Researcher: The target is a hydrogenase maturation protease from the Parcubacteria group: MDILVFGNTVYEPDSLPLKVLPDLRRQLPGNRFLTLDPNEEWDISGDLIVIDTVINLSEPTIFKSLNAFQTSPRCSTHDFDALAQLRLLDKLGRIGRVTVIGLPPQMSEAAASDFIATVLAEL

The starting nanobody, numbered sequentially along its chain, is: QVQLQESGGGVVGPGGSLRLACAFSGRTDGFYAMAWFRQTPGEERDFVAAINFRNGKLSYGDFVEGRFTITRDNAKNTVNLQMNFLKPEDTADYYCAAAVPVSGTKLKLYWGQGTQVTVSS

Co-folded model of the target and the binder:
Amino acid sequence: MDILVFGNTVYEPDSLPLKVLPDLRRQLPGNRFLTLDPNEEWDISGDLIVIDTVINLSEPTIFKSLNAFQTSPRCSTHDFDALAQLRLLDKLGRIGRVTVIGLPPQMSEAAASDFIATVLAEL
Amino acid sequence: QVQLQESGGGVVGPGGSLRLACAFSGRTDGFYAMAWFRQTPGEERDFVAAINFRNGKLSYGDFVEGRFTITRDNAKNTVNLQMNFLKPEDTADYYCAAAVPVSGTKLKLYWGQGTQVTVSS
């Protein structure tokens, strides 16, 4: 499973997905975890899981499509260019179904890791 | 090196028309697709239109509703966006993007600097 992890280590509220990434790689070695940005070569195709921080969430939330994620009231601080790139790839037919795991930024690393692992086991 | 330069932005009244152009240069052989996005302050970039260079397929954002047309001009190395029946909500910075193959199935995306469209009064 290709899993795209968004985040910015410099901006603290946007760092949670990157902080849990080492634990996720250890727990879920059968998955390909990718930390891509707009200036990198994107090697993604097929169905995709996205993990991102969403400031307005009070609890972790699963968005079943890019449209559901894009239209939700939120104030995300991740790179807008990365999301626009995903939307372009989707319109070009280069990716399949996208599921977004949205994390509240104040969620503990342990809780976030456990939630993500649970969600991925049920997919 | 891929370079993208948007032009054609400006101020127009409601119901008016504008034609945006994106001049592209660099590794122009092997482009996969080009697209237009738009952005208002504090919001994410929204998809406007795309043209797939491999098969000619056109795609439009839902808000376009037949008002915009994306075309490619091979002689000028431009991708153009004809915008008709403009509404105040079309006011935004418009960005050109290019998807370029780099190896195998990998794509790299390039972005222009944007051109402002204002639909007022």

Modeller: All structures and binding effects here are predictions, not experimental measurements.

Researcher: The first candidate is Ser59Thr + Thr105Val + Lys106Arg + Leu109Arg. In CDR2, Ser59 grazes the target's Lys91. In CDR3, Thr105's backbone hydrogen-bonds to target Arg94, Lys106 lies against Asp43, and Leu109 against Gln85 and Leu88. Would the nanobody lose grip?

Modeller: Yes, its predicted grip loosens, so the starting design remains the baseline. The candidate has no reliable placement on the target. Putting charged arginine beside target Leu88 may be costly, but the four changes can't be separated.

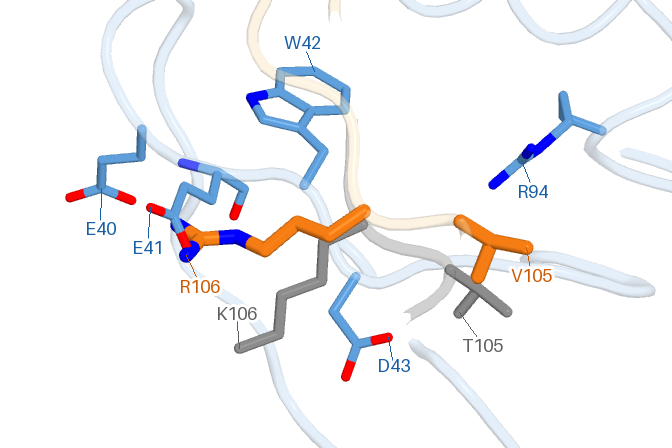
Lys106Arg and Thr105Val on the earlier pose near target Trp42, Asp43 and Arg94, with old side chains gray, new ones orange and target residues blue. Throughout, dashed lines are the polar contacts of just the one model drawn; the text follows the consensus of the predictions, so the two can differ.

Researcher: Take Lys106Gln alone, replacing the lysine beside target Asp43. Would that count as affinity maturation?

Modeller: Yes, predicted affinity rises greatly, and this becomes the baseline. Gln106 hydrogen-bonds to the backbone of target Glu40 and rests against Trp42, while the binder's Thr105 gains bonds to the backbone of Trp42 and Ile44. The neutral amide seems to settle CDR3 along this target loop, outweighing a lost salt bridge from binder Arg45 to target Asp81.

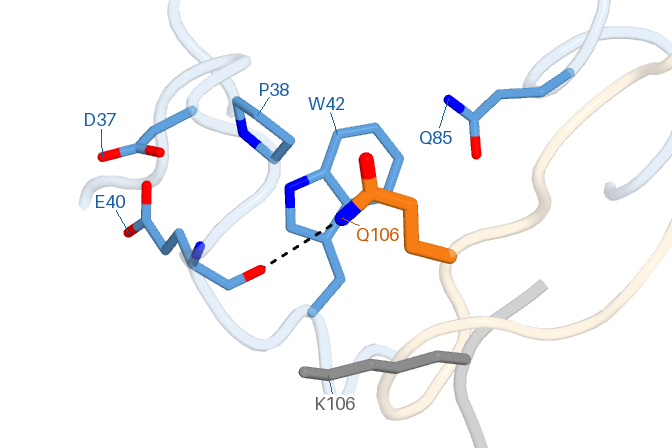
Lys106Gln near target Glu40 and Trp42, with the old binder laid onto the new pose.

Researcher: Gln106Pro replaces that glutamine at target Glu40 and Trp42. Does it outperform the baseline?

Modeller: No, it is predicted to underperform, so Gln106 stays. Proline still meets target Trp42 but cannot donate a hydrogen bond to Glu40. The binder's Thr105 also loses its backbone pairing with Trp42, perhaps because proline constrains the loop.

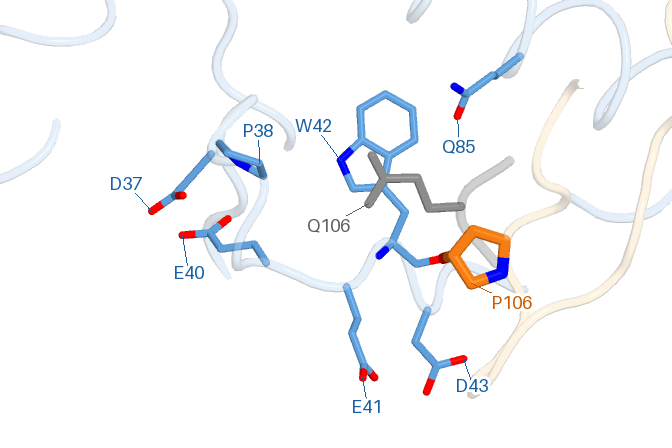
Gln106Pro near target Glu40 and Trp42.

Researcher: Thr105 bonds to the backbone of target Trp42 and Ile44 and touches Leu89. Is Thr105Ile bad news for binding?

Modeller: No, it's good news: predicted binding rises, and Ile105 joins the baseline. It keeps the backbone pairing with target Trp42 and nestles against Trp42, Ile44 and Arg94. The binder's Ser103 also gains bonds to the backbone of target Glu41 and Trp42. In this pose, a larger nonpolar side chain probably fills the space better.

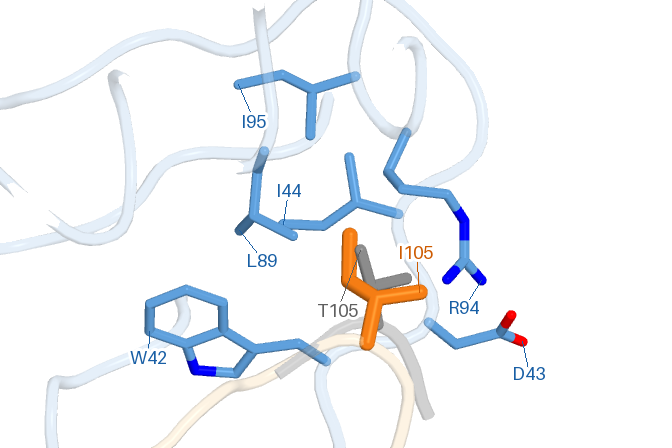
Thr105Ile near target Trp42, Ile44 and Arg94.

Researcher: Consider Ala35Val + Ala50Leu + Leu107Phe + Leu109Gly. Ala35 in CDR1 and Ala50 in CDR2 skim target Leu88, with Ala50 also near Leu92. Leu107 touches target Gln85 and Leu89, its backbone bonding to Gln85, and Leu109 touches Ala84 and Gln85. Could this give a tighter hold?

Modeller: No, the predicted hold is far looser, and the baseline stands. No dependable binding arrangement emerges. Three positions grow against the target's helix while another loses its side chain, so either crowding or a cavity could be responsible.

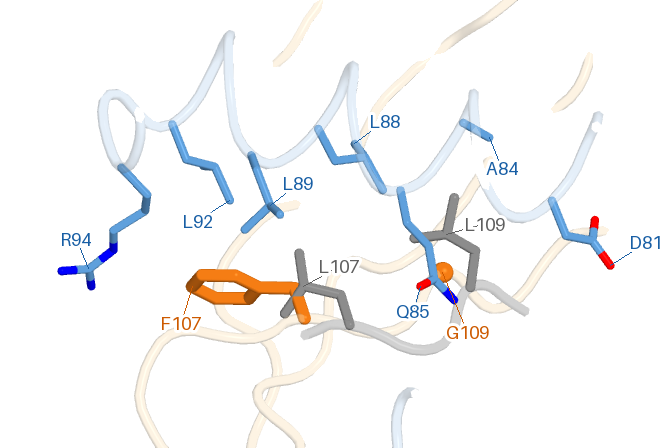
Leu107Phe and Leu109Gly near target Ala84, Gln85, Leu88 and Leu89.

Researcher: How would binding shift with Leu109Lys alone, where leucine covers target Ala84 and Gln85?

Modeller: It is expected to weaken sharply, so Leu109 stays. The complex becomes too uncertain to assign contacts. This largely nonpolar part of the helix probably tolerates a buried charge poorly, even with target Asp81 nearby.

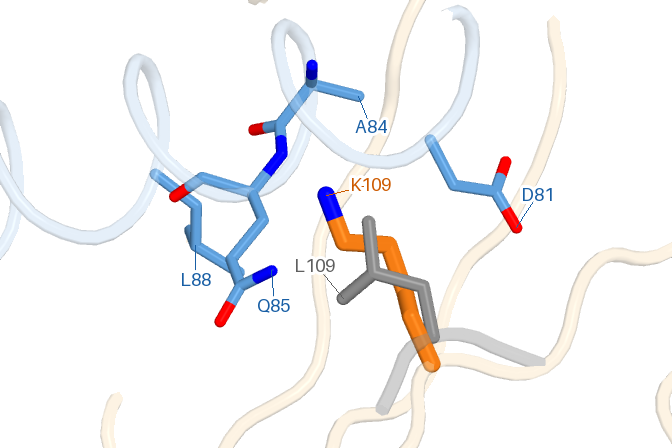
Leu109Lys on the earlier pose, near target Asp81, Ala84, Gln85 and Leu88.

Researcher: Next is Ala33Gly + Ser59Gly + Ser103Tyr + Leu107Pro. Ala33 in CDR1 touches target Leu92, Ser59 bonds to Lys91's backbone, Ser103 to the backbone from Glu40 to Trp42, and Leu107 to Gln85. Would this candidate lose grip?

Modeller: Yes, its predicted grip loosens drastically, and none of it is kept. It has no trustworthy pose. The glycines remove contact surface, tyrosine adds bulk and proline restricts the backbone, but no single change can be blamed.

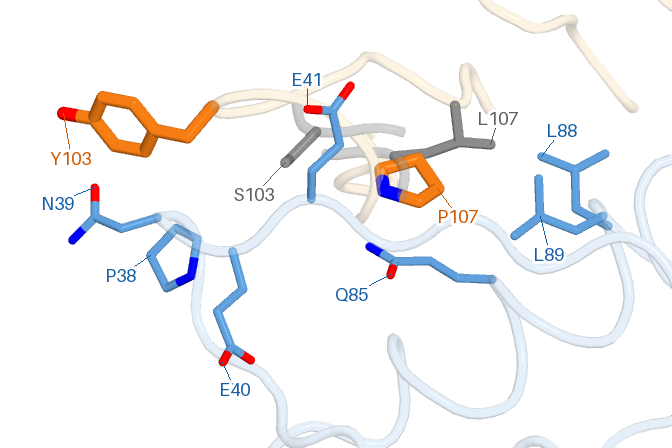
Leu107Pro and Ser103Tyr near target Glu40, Glu41, Gln85 and Leu89.

Researcher: What about Ser59Asn + Ile105Thr + Gln106Lys + Leu109Phe? Ser59 bonds to target Lys91, Ile105 lies against Trp42, Ile44 and Arg94, Gln106 bonds to the backbone of Asp37 and Glu40, and Leu109 covers Ala84 and Gln85. Would this mature affinity?

Modeller: Yes, predicted affinity improves, making this the baseline, although positions 105 and 106 revert to their starting residues. The pose shifts. Phe109 reaches target Trp42, Gln85, Leu88 and Leu89, while Asn59 keeps the bond to Lys91's backbone. Thr105 bonds to target Asp43 and Arg94, Lys106 lies beside Asp43, and the binder's Arg45 regains its salt bridge to Asp81. An aromatic ring spanning the target's loop and helix is a plausible reason, though this candidate doesn't isolate it.

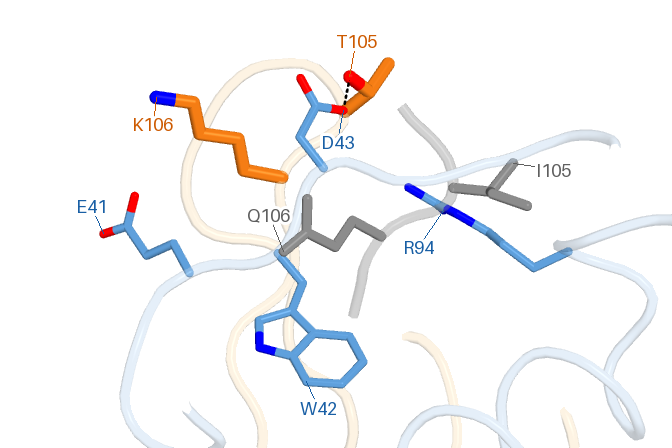
Ile105Thr and Gln106Lys near target Trp42, Asp43 and Arg94, with the old binder laid onto the new pose.

Researcher: Val102 in CDR3 rests against target Glu41. Does Val102Gln outperform the baseline?

Modeller: No, they are predicted to perform alike, and Val102 stays. Glutamine touches the same glutamate without adding a hydrogen bond, which suggests this contact isn't very selective.

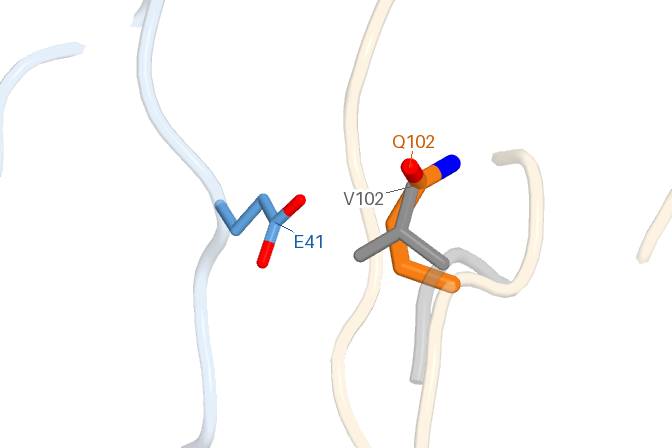
Val102Gln beside target Glu41.

Researcher: Met34 in CDR1 has no consistent contact with the target. Is Met34Val bad news for binding?

Modeller: No, the prediction is neutral, and Met34 stays. Valine makes no steady contact either, and this position probably faces the nanobody's core. The binder's Phe109 loses touch with target Leu88 at no evident cost.

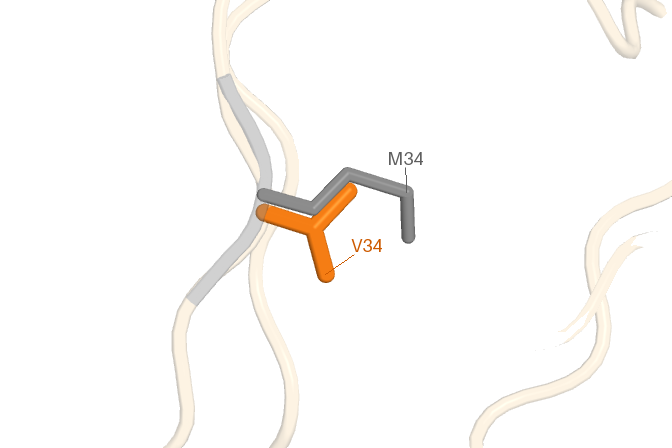
Met34Val, with no target residue close enough to be drawn.

Researcher: Could Ala50Gly give a tighter hold? The alanine only brushes target Leu88 and Leu92.

Modeller: No, the predicted hold stays similar, so Ala50 remains. Glycine just grazes target Leu92. The binder's Asn52 gains a bond to that leucine's backbone while Tyr32 and Ala33 lose contact with it, so gains and losses may cancel.

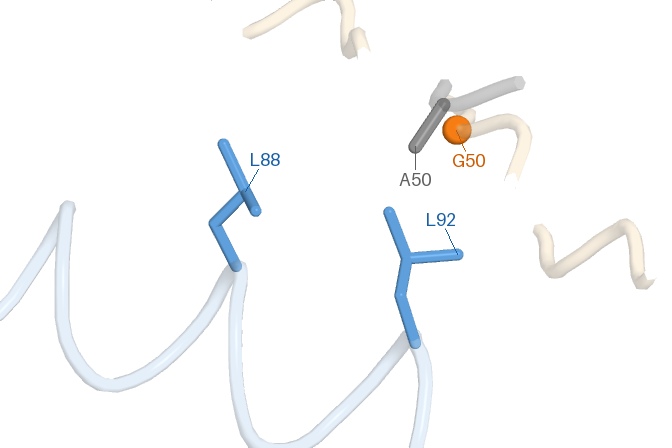
Ala50Gly near target Leu88 and Leu92.

Researcher: How would binding shift with Phe109Gly, removing the ring that meets target Trp42, Gln85, Leu88 and Leu89?

Modeller: It would likely weaken greatly, so Phe109 stays. Glycine keeps only a faint contact with target Gln85. In the binder's framework, Glu44 loses its salt bridge to target Arg87, and Trp111 its hydrogen bond to Gln85. The ring appears both to fill a hydrophobic site and to steady the surrounding interface.

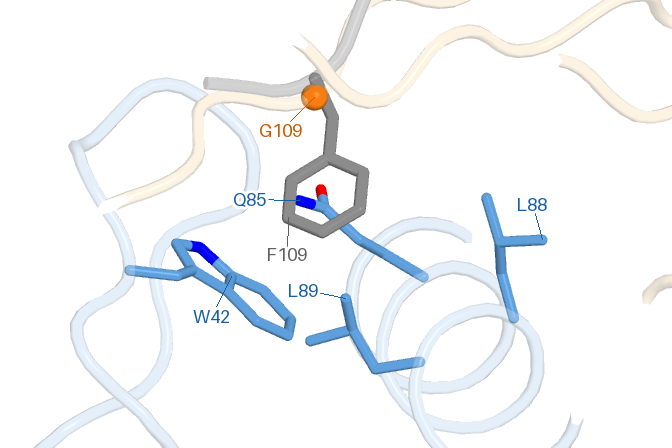
Phe109Gly near target Trp42, Gln85, Leu88 and Leu89.

Researcher: Thr105 hydrogen-bonds to target Asp43 and, through its backbone, to Arg94. Would Thr105Tyr lose grip?

Modeller: No, its predicted grip stays about the same, and Thr105 is retained. Tyrosine gives up the bond to target Asp43 but keeps the one to Arg94. In this pose, the backbone seems to matter more than the side chain.

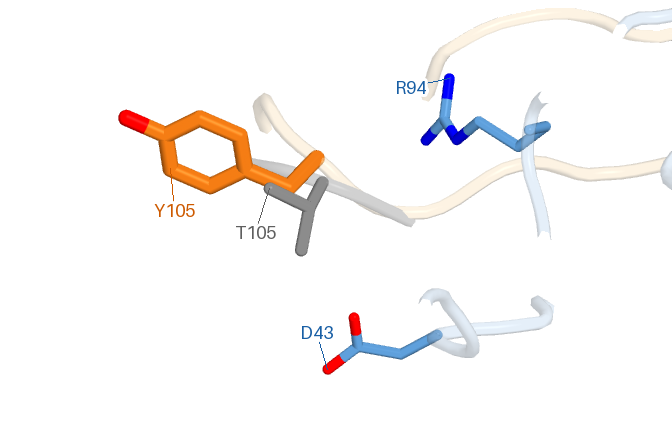
Thr105Tyr near target Asp43 and Arg94.

Researcher: Take Tyr32Asn + Asn52Ser + Val102Pro + Lys108Ser. Tyr32 in CDR1 leans on target Leu92, which Asn52 in CDR2 grazes. Val102 touches target Glu41, and Lys108 in CDR3 skims Asn39 to Glu41. Would this be affinity-maturing?

Modeller: No, predicted affinity erodes severely, and the baseline is unchanged. The candidate can't be placed with any certainty. Uncovering target Leu92, stiffening CDR3 or removing a positive charge near the acidic loop could each contribute.

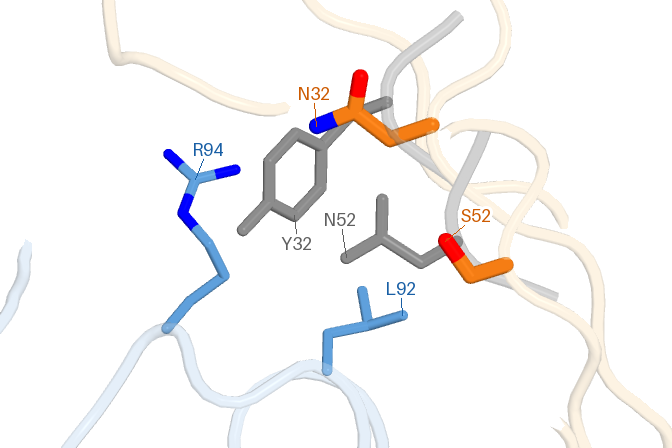
Tyr32Asn and Asn52Ser near target Leu92 and Arg94.

Researcher: Does Ala50Leu by itself outperform the baseline, where alanine hardly reaches target Leu88 and Leu92?

Modeller: No, it underperforms in the prediction, so Ala50 stays. Leucine does reach both, but the binder's Ala35 loses target Leu88, and Asn59 no longer rests against Lys91. Since glycine is tolerated here, extra bulk probably pushes neighbouring residues off the helix.

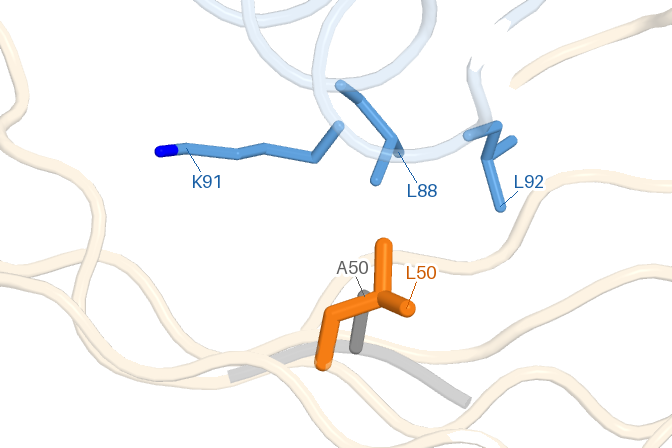
Ala50Leu near target Leu88, Lys91 and Leu92.

Researcher: Ala33 sits against target Leu92. Is Ala33Tyr bad news for binding?

Modeller: Yes, predicted binding suffers, and Ala33 stays. Tyrosine touches target Leu92 and Arg94 and hydrogen-bonds to the arginine. However, the binder's Tyr32, Asn59 and Phe109 lose close contact with target Leu92, Lys91 and Leu88, respectively. The ring's bulk seems to cost more than its new bond earns.

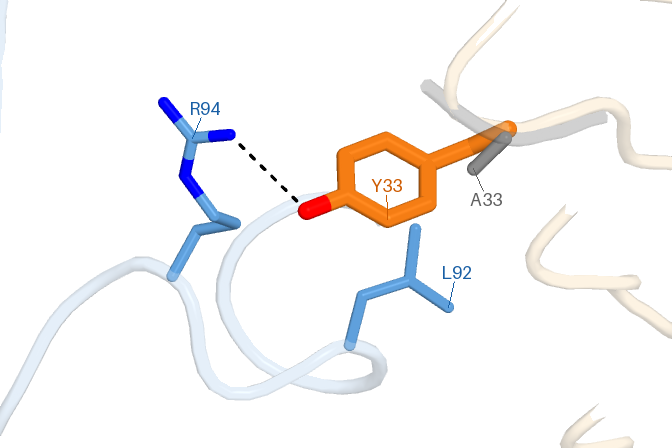
Ala33Tyr near target Leu92 and Arg94.

Researcher: Could Phe109Leu give a tighter hold than the ring lying among target Trp42, Gln85, Leu88 and Leu89?

Modeller: No, the predicted hold is much looser, so Phe109 stays. Leucine touches target Gln85 and Leu88 but misses Trp42 and Leu89. As with glycine, the framework's bonds to target Arg87 and Gln85 disappear. This reversal isolates phenylalanine's contribution and suggests the site needs size and reach as well as a nonpolar side chain.

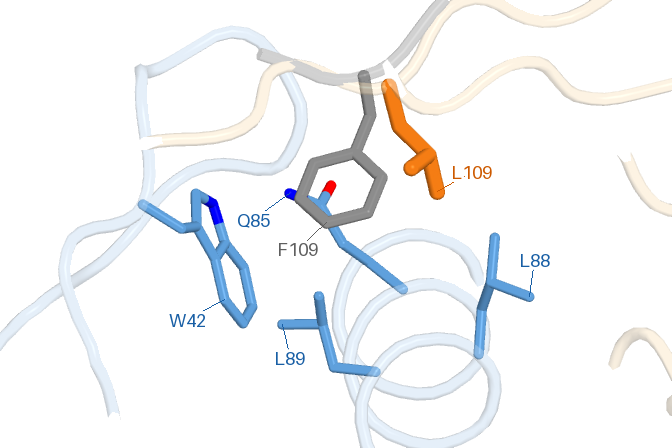
Phe109Leu near target Trp42, Gln85, Leu88 and Leu89.

Researcher: Which design is best overall?

Modeller: The one that differs from the start by only Ser59Asn + Leu109Phe. Its predicted binding is far better than the start's, with moderate confidence in the interface. Its sequence is: QVQLQESGGGVVGPGGSLRLACAFSGRTDGFYAMAWFRQTPGEERDFVAAINFRNGKLNYGDFVEGRFTITRDNAKNTVNLQMNFLKPEDTADYYCAAAVPVSGTKLKFYWGQGTQVTVSS

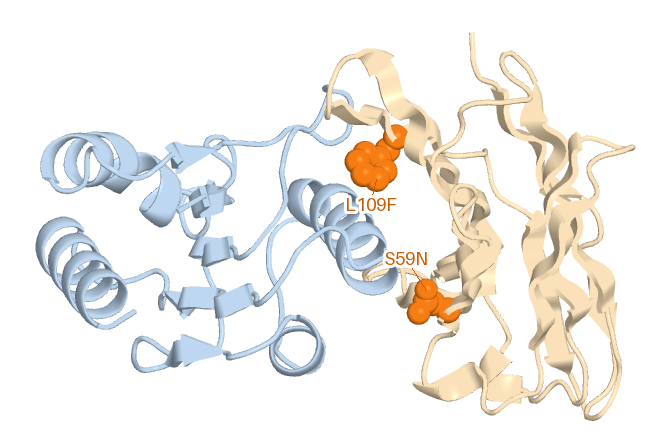
The final complex, with the target pale blue, the binder pale orange and side chains that differ from the start as orange spheres.

Researcher: What does this target want from a binder?

Modeller: Above all, the predictions favor a large aromatic at binder position 109, bridging target Trp42 and the helix at Gln85, Leu88 and Leu89. They favor small residues at 33 and 50, apparently letting that helix sit close, with the binder's Tyr32 against Leu92, and Ala35 and Phe37 against Leu88.

Around this core, binder Glu44 and Arg45 pair with target Arg87 and Asp81, Trp111 bonds to Gln85, and Leu107 pairs backbones with Trp42. Asn59 bonds to target Lys91, though its benefit over serine isn't isolated. Positions 34 and 102 tolerate the changes tried. Preferences at 105 and 106 seem to depend on the pose: isoleucine and glutamine help before the shift, yet the best design has threonine and lysine.

The predictions argue against lysine, glycine or leucine at 109, proline at 106, and bulk at 33 or 50, where added contacts come at the expense of neighbouring ones.